Side chains at the interface of a nanobody and a Bacteroidota RNA-binding protein

The starting design is a 115-residue nanobody that sets all three of its CDR loops against a mostly helical surface of an RNA-binding protein from Bacteroidota. Every structure and binding effect described here is calculated, and none is measured.

The target sequence, possibly a single domain of the protein: MNNLELKNLVNTFLKENKLEKGLLNIEVKKAWFELMNNGVANYTTDVSLRKKTLYIKLSSPALKEELSYGKEKLIKLINERLKENVVEKIILN

The starting nanobody: QLQLVESGGGLVQAGGSMRLSCAASRNIFLFEMGWHRQAPGKQRELVAKIIFSRIDYADSVKGRFTISRDNTKNTVYLQMNSLKVEDTAVYYCAARSFSTDDLYWGQGTQVTVSS

Predicted starting complex, target first:
Amino acid sequence: MNNLELKNLVNTFLKENKLEKGLLNIEVKKAWFELMNNGVANYTTDVSLRKKTLYIKLSSPALKEELSYGKEKLIKLINERLKENVVEKIILN
Amino acid sequence: QLQLVESGGGLVQAGGSMRLSCAASRNIFLFEMGWHRQAPGKQRELVAKIIFSRIDYADSVKGRFTISRDNTKNTVYLQMNSLKVEDTAVYYCAARSFSTDDLYWGQGTQVTVSS
């Protein structure tokens, strides 16, 4: 394998890993909004996954505080919907 | 405090249908809402519960009972179809706070299924 072929293989691998990360992020966003009722969904302004940490931005301070006491419950519910252990930690911003 | 008031109970023939309602005194979208029942001489048992979009049923009622909620009316429903004599019980609405796990109960509504 020459240097040009190796460079192309590395670039292809990086693109595929970026796409896979993007697809997982889309799946996690979908799972959050499908899990939540309108009372929570309407106040959710951002959903993103970095590694195994789910970041949820909420426009309601009261909702943020109430959900923060149930992070373990949220993790169980969202992983159950995803049918795999995707999320290990939730941060509510 | 959360207050729960059940309604819709009564007498129904076996094979019939009945819909129970539970009105809450405030919004319920951060509560696990549920229906429990207690037959004479028996312990209170879970029938159905709902948290966000997650729903769970007791095996004895799967396919016959449907729990739902209307957050705009602060109300939870139990649609009971294909009723059996063994479904006869006092049905209680329950709410468990997501944040504190505090548990609130209604006073119950009698459902009697006659053969």

Residues are numbered sequentially along each chain, without an antibody numbering scheme. In the binder's CDR1, F29 lies against the target loop spanning N37 to G39, while L30 meets target L63 and E66. In CDR2, F52 rests on target L35, M36 and L77, S53 hydrogen-bonds to the target backbone, and R54 pairs with target E80. In CDR3, F98 lies across target L67, G70, K73 and L74, S99 touches target E66 and Y69, and D101 pairs with target K73. Each round mutates the current lead, the best binder so far.

Round 1 makes F52S and S53G in CDR2, and predicted affinity falls steeply. The variant has no reliable pose, so only the old contacts can guide us. The mutations remove both the ring that covers target L35, M36 and L77 and the hydroxyl next to it. Either loss could matter, and this round cannot separate them.

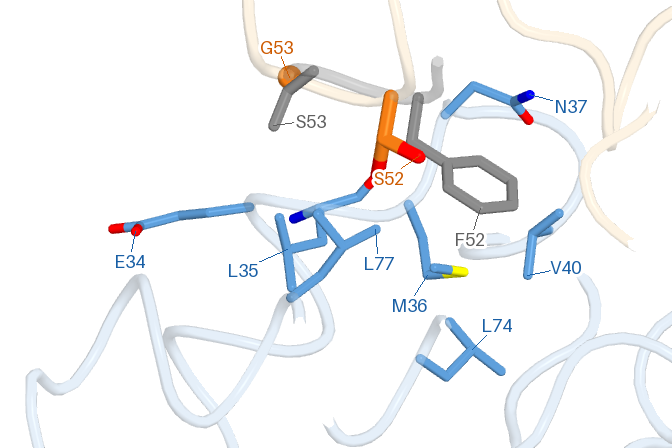
F52S and S53G near target L35, M36 and L77, with old side chains in gray, new ones in orange and target residues in blue. Throughout, dashed lines are the polar contacts of just the one model drawn; the description keeps to bonds found in a majority of the models.

Round 2 tries L30Y in CDR1, and the predicted effect is negative. Leucine fits against the target's helical residues L63 and E66, whereas the tyrosine variant cannot be placed with confidence. A longer, rigid side chain with a polar tip may be hard to accommodate there.

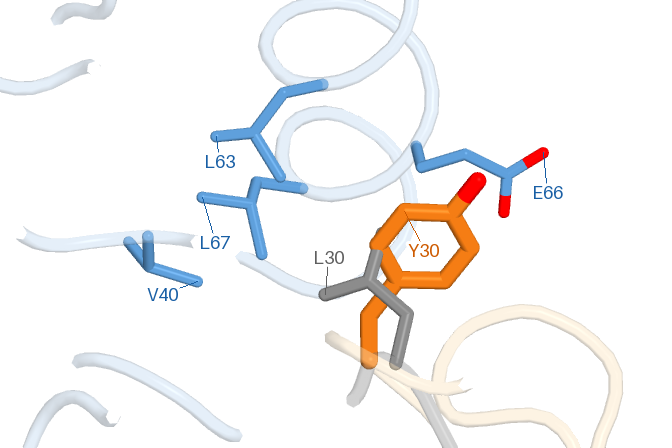
L30Y beside target V40, L63, E66 and L67.

With R54K in CDR2, round 3 sees predicted affinity rise. Arginine lies against target L77 and E80 and forms a salt bridge with the latter. Lysine keeps the bridge and the L77 contact but no longer packs against E80. Its smaller charged end may fit more easily, though the contacts do not explain the gain. K54 joins the current lead.

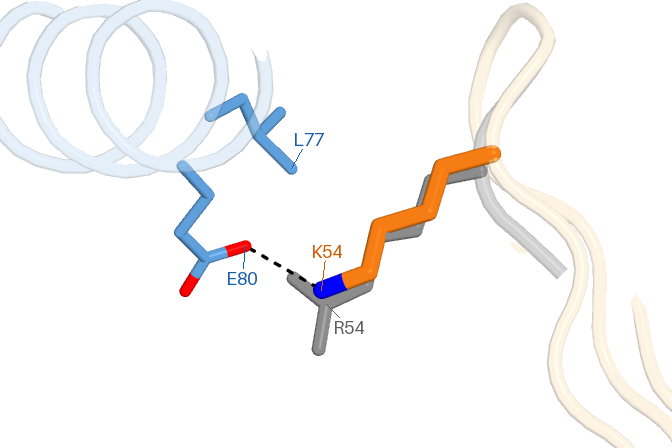
R54K with target L77 and E80.

Round 4 introduces F98Q in CDR3, which the calculation strongly disfavors. The phenylalanine covers target L67, G70, K73 and L74 and makes a backbone hydrogen bond to K73. Glycine has no side chain, so G70 probably leaves a hollow on the helix that suits a flat ring. Polar glutamine would fill it poorly, and no dependable pose emerges.

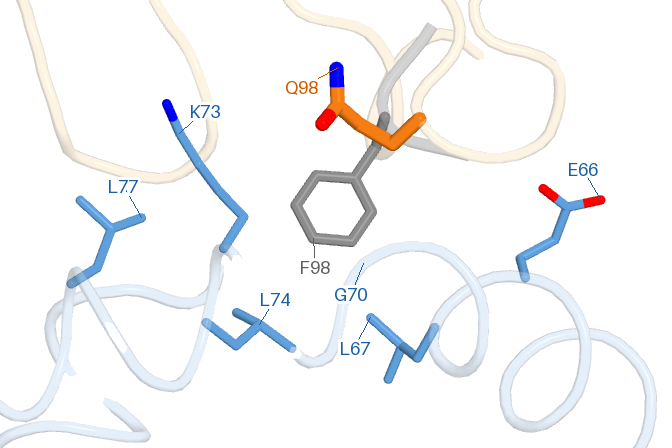
F98Q among target L67, G70, K73 and L74.

In round 5 the mutation is F98E, and predicted affinity falls sharply, again leaving the pose uncertain. Glutamate could in principle pair with target K73, but it would also bring a charge up against target L67 and L74. Together with the glutamine result, this suggests that nonpolar coverage is what this position supplies.

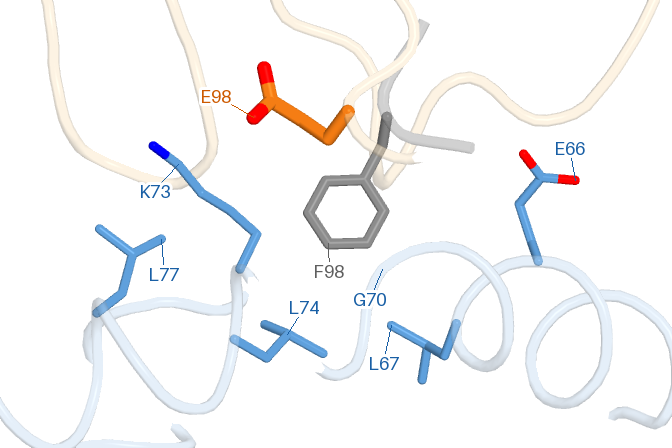
F98E with target L67, G70, K73 and L74.

Round 6 tests S53W in CDR2, with a strongly negative predicted effect. Serine hydrogen-bonds to the backbone of target E34 and L35, nestles against L35, and links to it backbone to backbone as well. The tryptophan variant finds no convincing placement. Where two main chains come this close, there is probably little room for so large a ring.

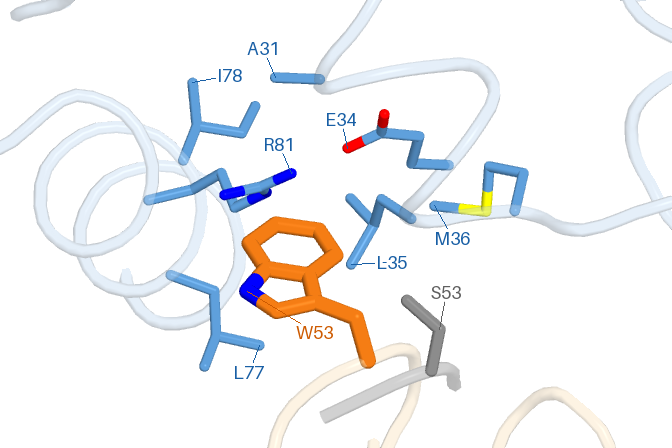
S53W near target E34, L35, M36 and R81.

Round 7 combines F52L in CDR2 with F98M in CDR3, and the pair is heavily disfavored by the calculation. In the current lead, F52 reaches target L35, M36, L74 and L77, while F98 covers the adjoining patch around target G70. Both replacements are hydrophobic, yet the pose becomes unreliable. Ring size or shape seems to matter at one position at least, but we cannot tell which.

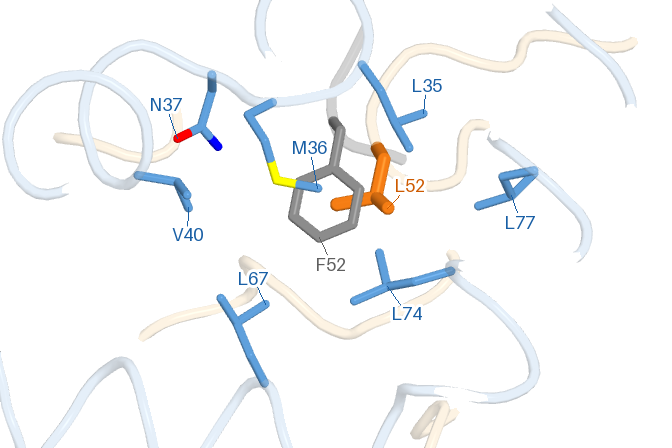
F52L among target L35, M36, L74 and L77.

Round 8 makes S53G alone, and predicted affinity falls. Glycine retains the main-chain hydrogen bond with target L35, but the side-chain bonds to the E34 and L35 backbone disappear, as does the packing on L35. This points to a real contribution from the serine side chain. The drop is milder than in round 1, suggesting that F52S adds damage of its own there.

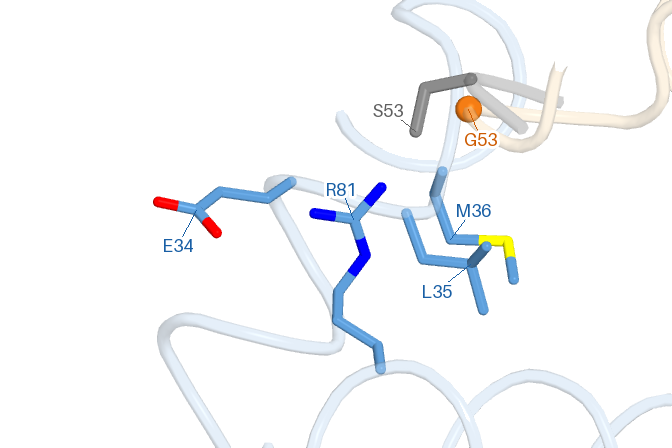
S53G beside target E34, L35 and M36.

Round 9 pairs I55T in CDR2 with S97R in CDR3, and the predicted effect is positive. Position 55 has no lasting contact with the target before or after. S97 only grazes target K73, whereas the longer, positively charged arginine forms a salt bridge with target E66. That bridge is a plausible explanation, but neither mutation is tested alone, so the credit stays with the pair. Both are carried forward alongside K54.

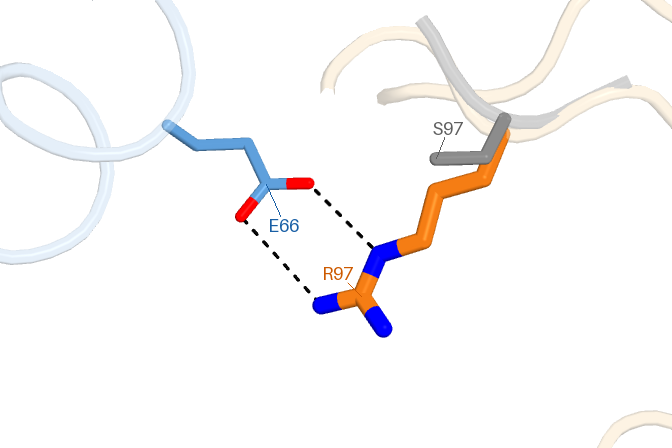
S97R with target E66.

In round 10, D101G in CDR3 is disfavored by the calculation. Aspartate forms a salt bridge with target K73, and glycine makes no persistent contact in its place. Losing the charge pair is the simplest reading, although glycine may also loosen the loop.

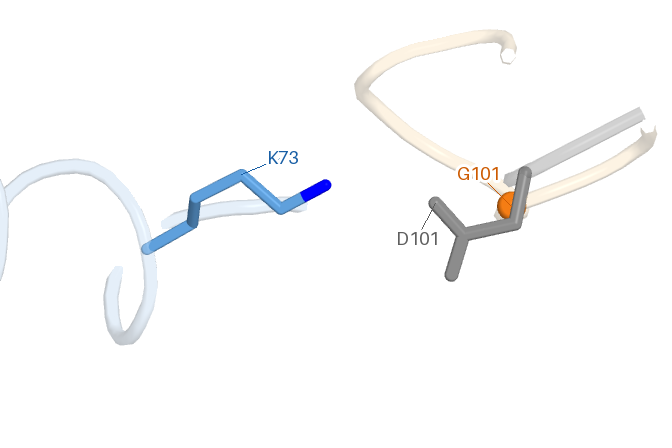
D101G with target K73.

Round 11 brings S53Y in CDR2 together with F98T in CDR3, and predicted affinity falls a long way. There is no trustworthy pose to inspect. Tyrosine presumably crowds the spot where serine bonds to the backbone of target E34 and L35, while threonine seems too short to cover target L67, G70 and L74. Their shares of the loss are unknown.

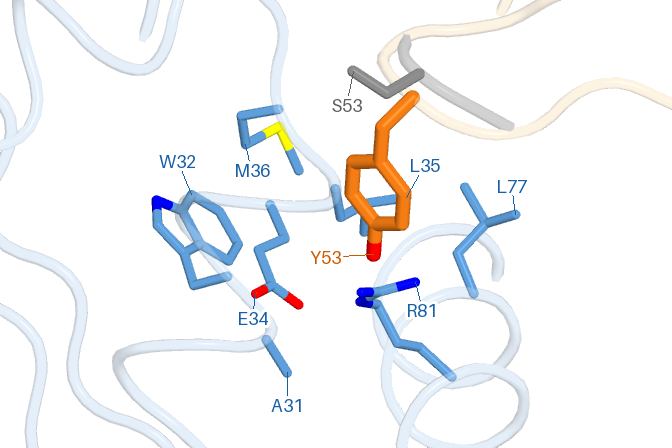
S53Y, laid onto the earlier design's pose, near target E34, L35 and M36.

Round 12 tries D101I in CDR3, and the predicted effect is strongly negative. Like glycine, isoleucine gives up the salt bridge to target K73 and gains no stable contact. This time the losses spread: binder F52 parts from target L74, and binder F98 loses its backbone hydrogen bond to K73. A branched hydrophobic residue here may disturb how the loops seat, which would account for the larger penalty.

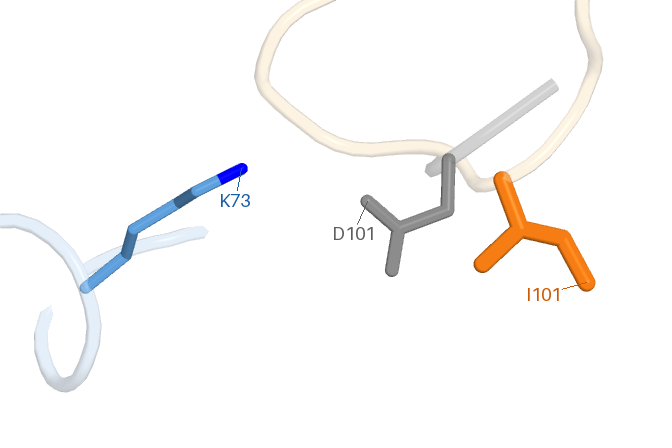
D101I with target K73.

Round 13 makes F29N in CDR1 and F52I in CDR2, a combination the calculation strongly disfavors. In the current lead, F29 touches target G39 and makes a backbone hydrogen bond to N37, while F52 spans target L35, M36, V40, L74 and L77. The variant's placement is unresolved. Isoleucine may be unable to cover that broad patch, but the polar asparagine could also contribute.

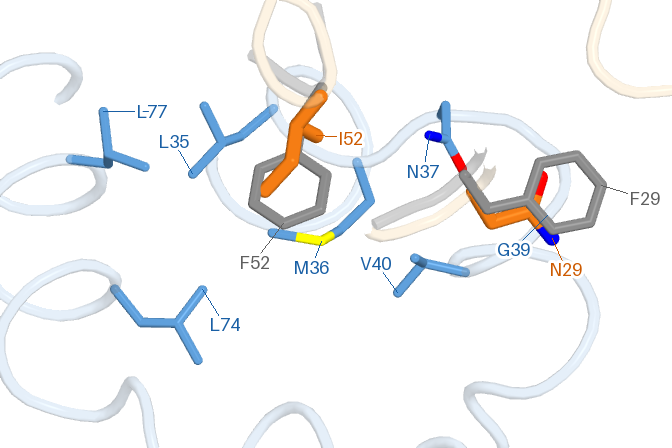
F52I and F29N with target L35, M36, N37, G39 and L77.

Round 14 tests F52K by itself, and predicted affinity falls steeply, with no reliable pose. Lysine would put a charge among target L35, M36, V40, L74 and L77, none of which can balance it. With no second mutation involved, this is direct support for a hydrophobic residue at this CDR2 position.

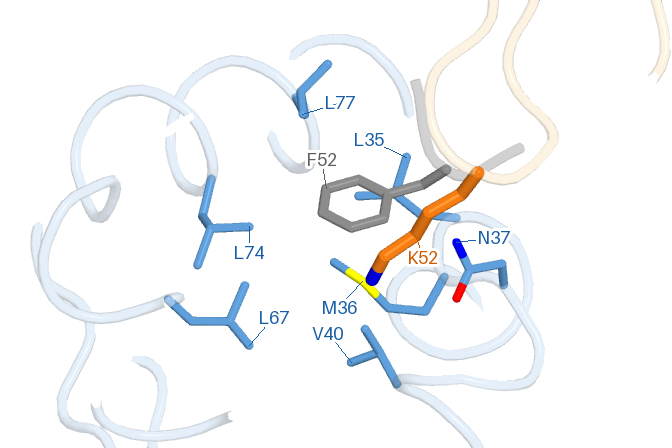
F52K, laid onto the earlier design's pose, among target L35, M36, V40, L74 and L77.

Round 15 introduces F29L in CDR1, and it is favored by the calculation. The backbone hydrogen bond shifts from target N37 to N38, and leucine lies against N38, G39 and V40, where phenylalanine touches only G39. The binder's framework residue N71 also gains a hydrogen bond to the backbone of target N38. The smaller side chain appears to let this target loop settle closer. L29 enters the current lead.

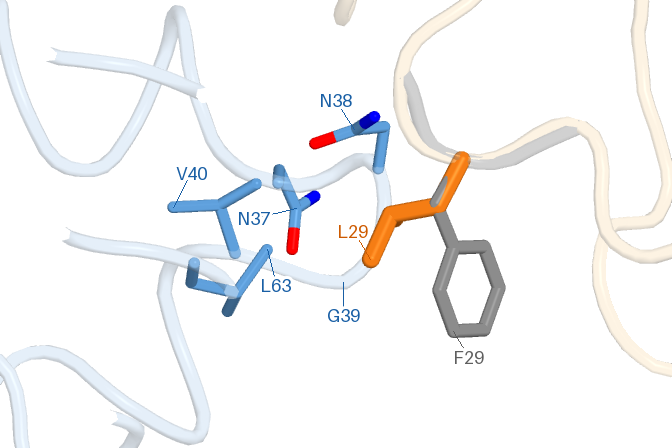
F29L beside target N37, N38, G39 and V40.

Round 16 combines F52S and S53L in CDR2, and the predicted effect is large and negative. By now F52 contacts target L35, M36, N38, V40, L67, L74 and L77, a surface that serine could hardly cover. Leucine at 53 adds bulk and lacks a hydroxyl for the backbone of target E34 and L35. Both explanations are inferences, since the variant cannot be positioned confidently.

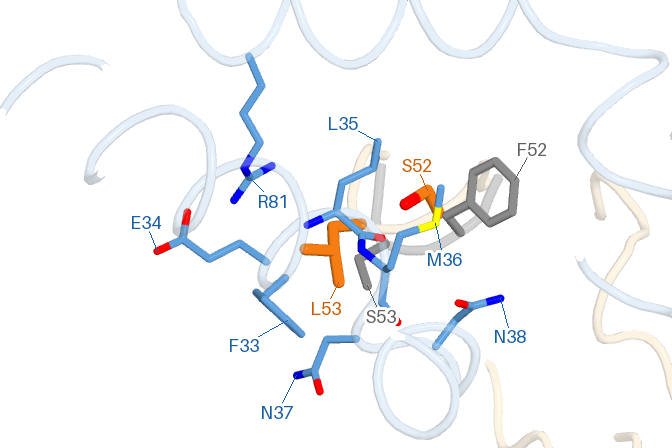
F52S and S53L, laid onto the earlier design's pose, near target E34, L35, M36 and N38.

The best design overall is the lead from round 15, which carries F29L, R54K, I55T and S97R. Its predicted affinity is far above that of the start, and its interface is modelled with confidence.

Its sequence: QLQLVESGGGLVQAGGSMRLSCAASRNILLFEMGWHRQAPGKQRELVAKIIFSKTDYADSVKGRFTISRDNTKNTVYLQMNSLKVEDTAVYYCAARRFSTDDLYWGQGTQVTVSS

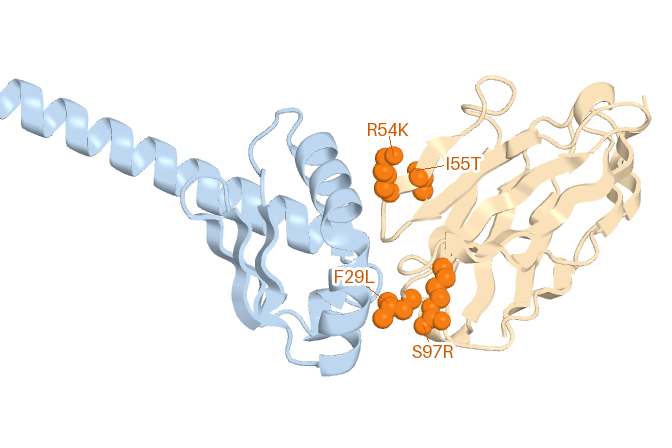
The whole final complex, with the target in pale blue, the binder in pale orange and side chains that differ from the start as orange spheres.

Against this target, the predictions favor a hydrophobic center built from binder F52 and F98, the first spread over target L35, M36, V40 and L77, the second over L67, G70 and L74. Every variant that replaces either ring fares far worse, although nonpolar substitutes appear only in double mutants. Beside them, position 53 does best with serine, which is small and can bond to the backbone of target E34 and L35. In CDR1, the calculation prefers leucine to the aromatic alternative at both 29, against the target's N38 to V40 stretch, and 30, against target L63 and E66.

Around that center, the predictions favor complementary charges: binder K54 for target E80, binder D101 for target K73, and binder R97, supported only together with T55, for target E66. They argue against polar or charged replacements for the two central rings, against either bulk or glycine at 53, and against giving up the acid at 101, especially for isoleucine.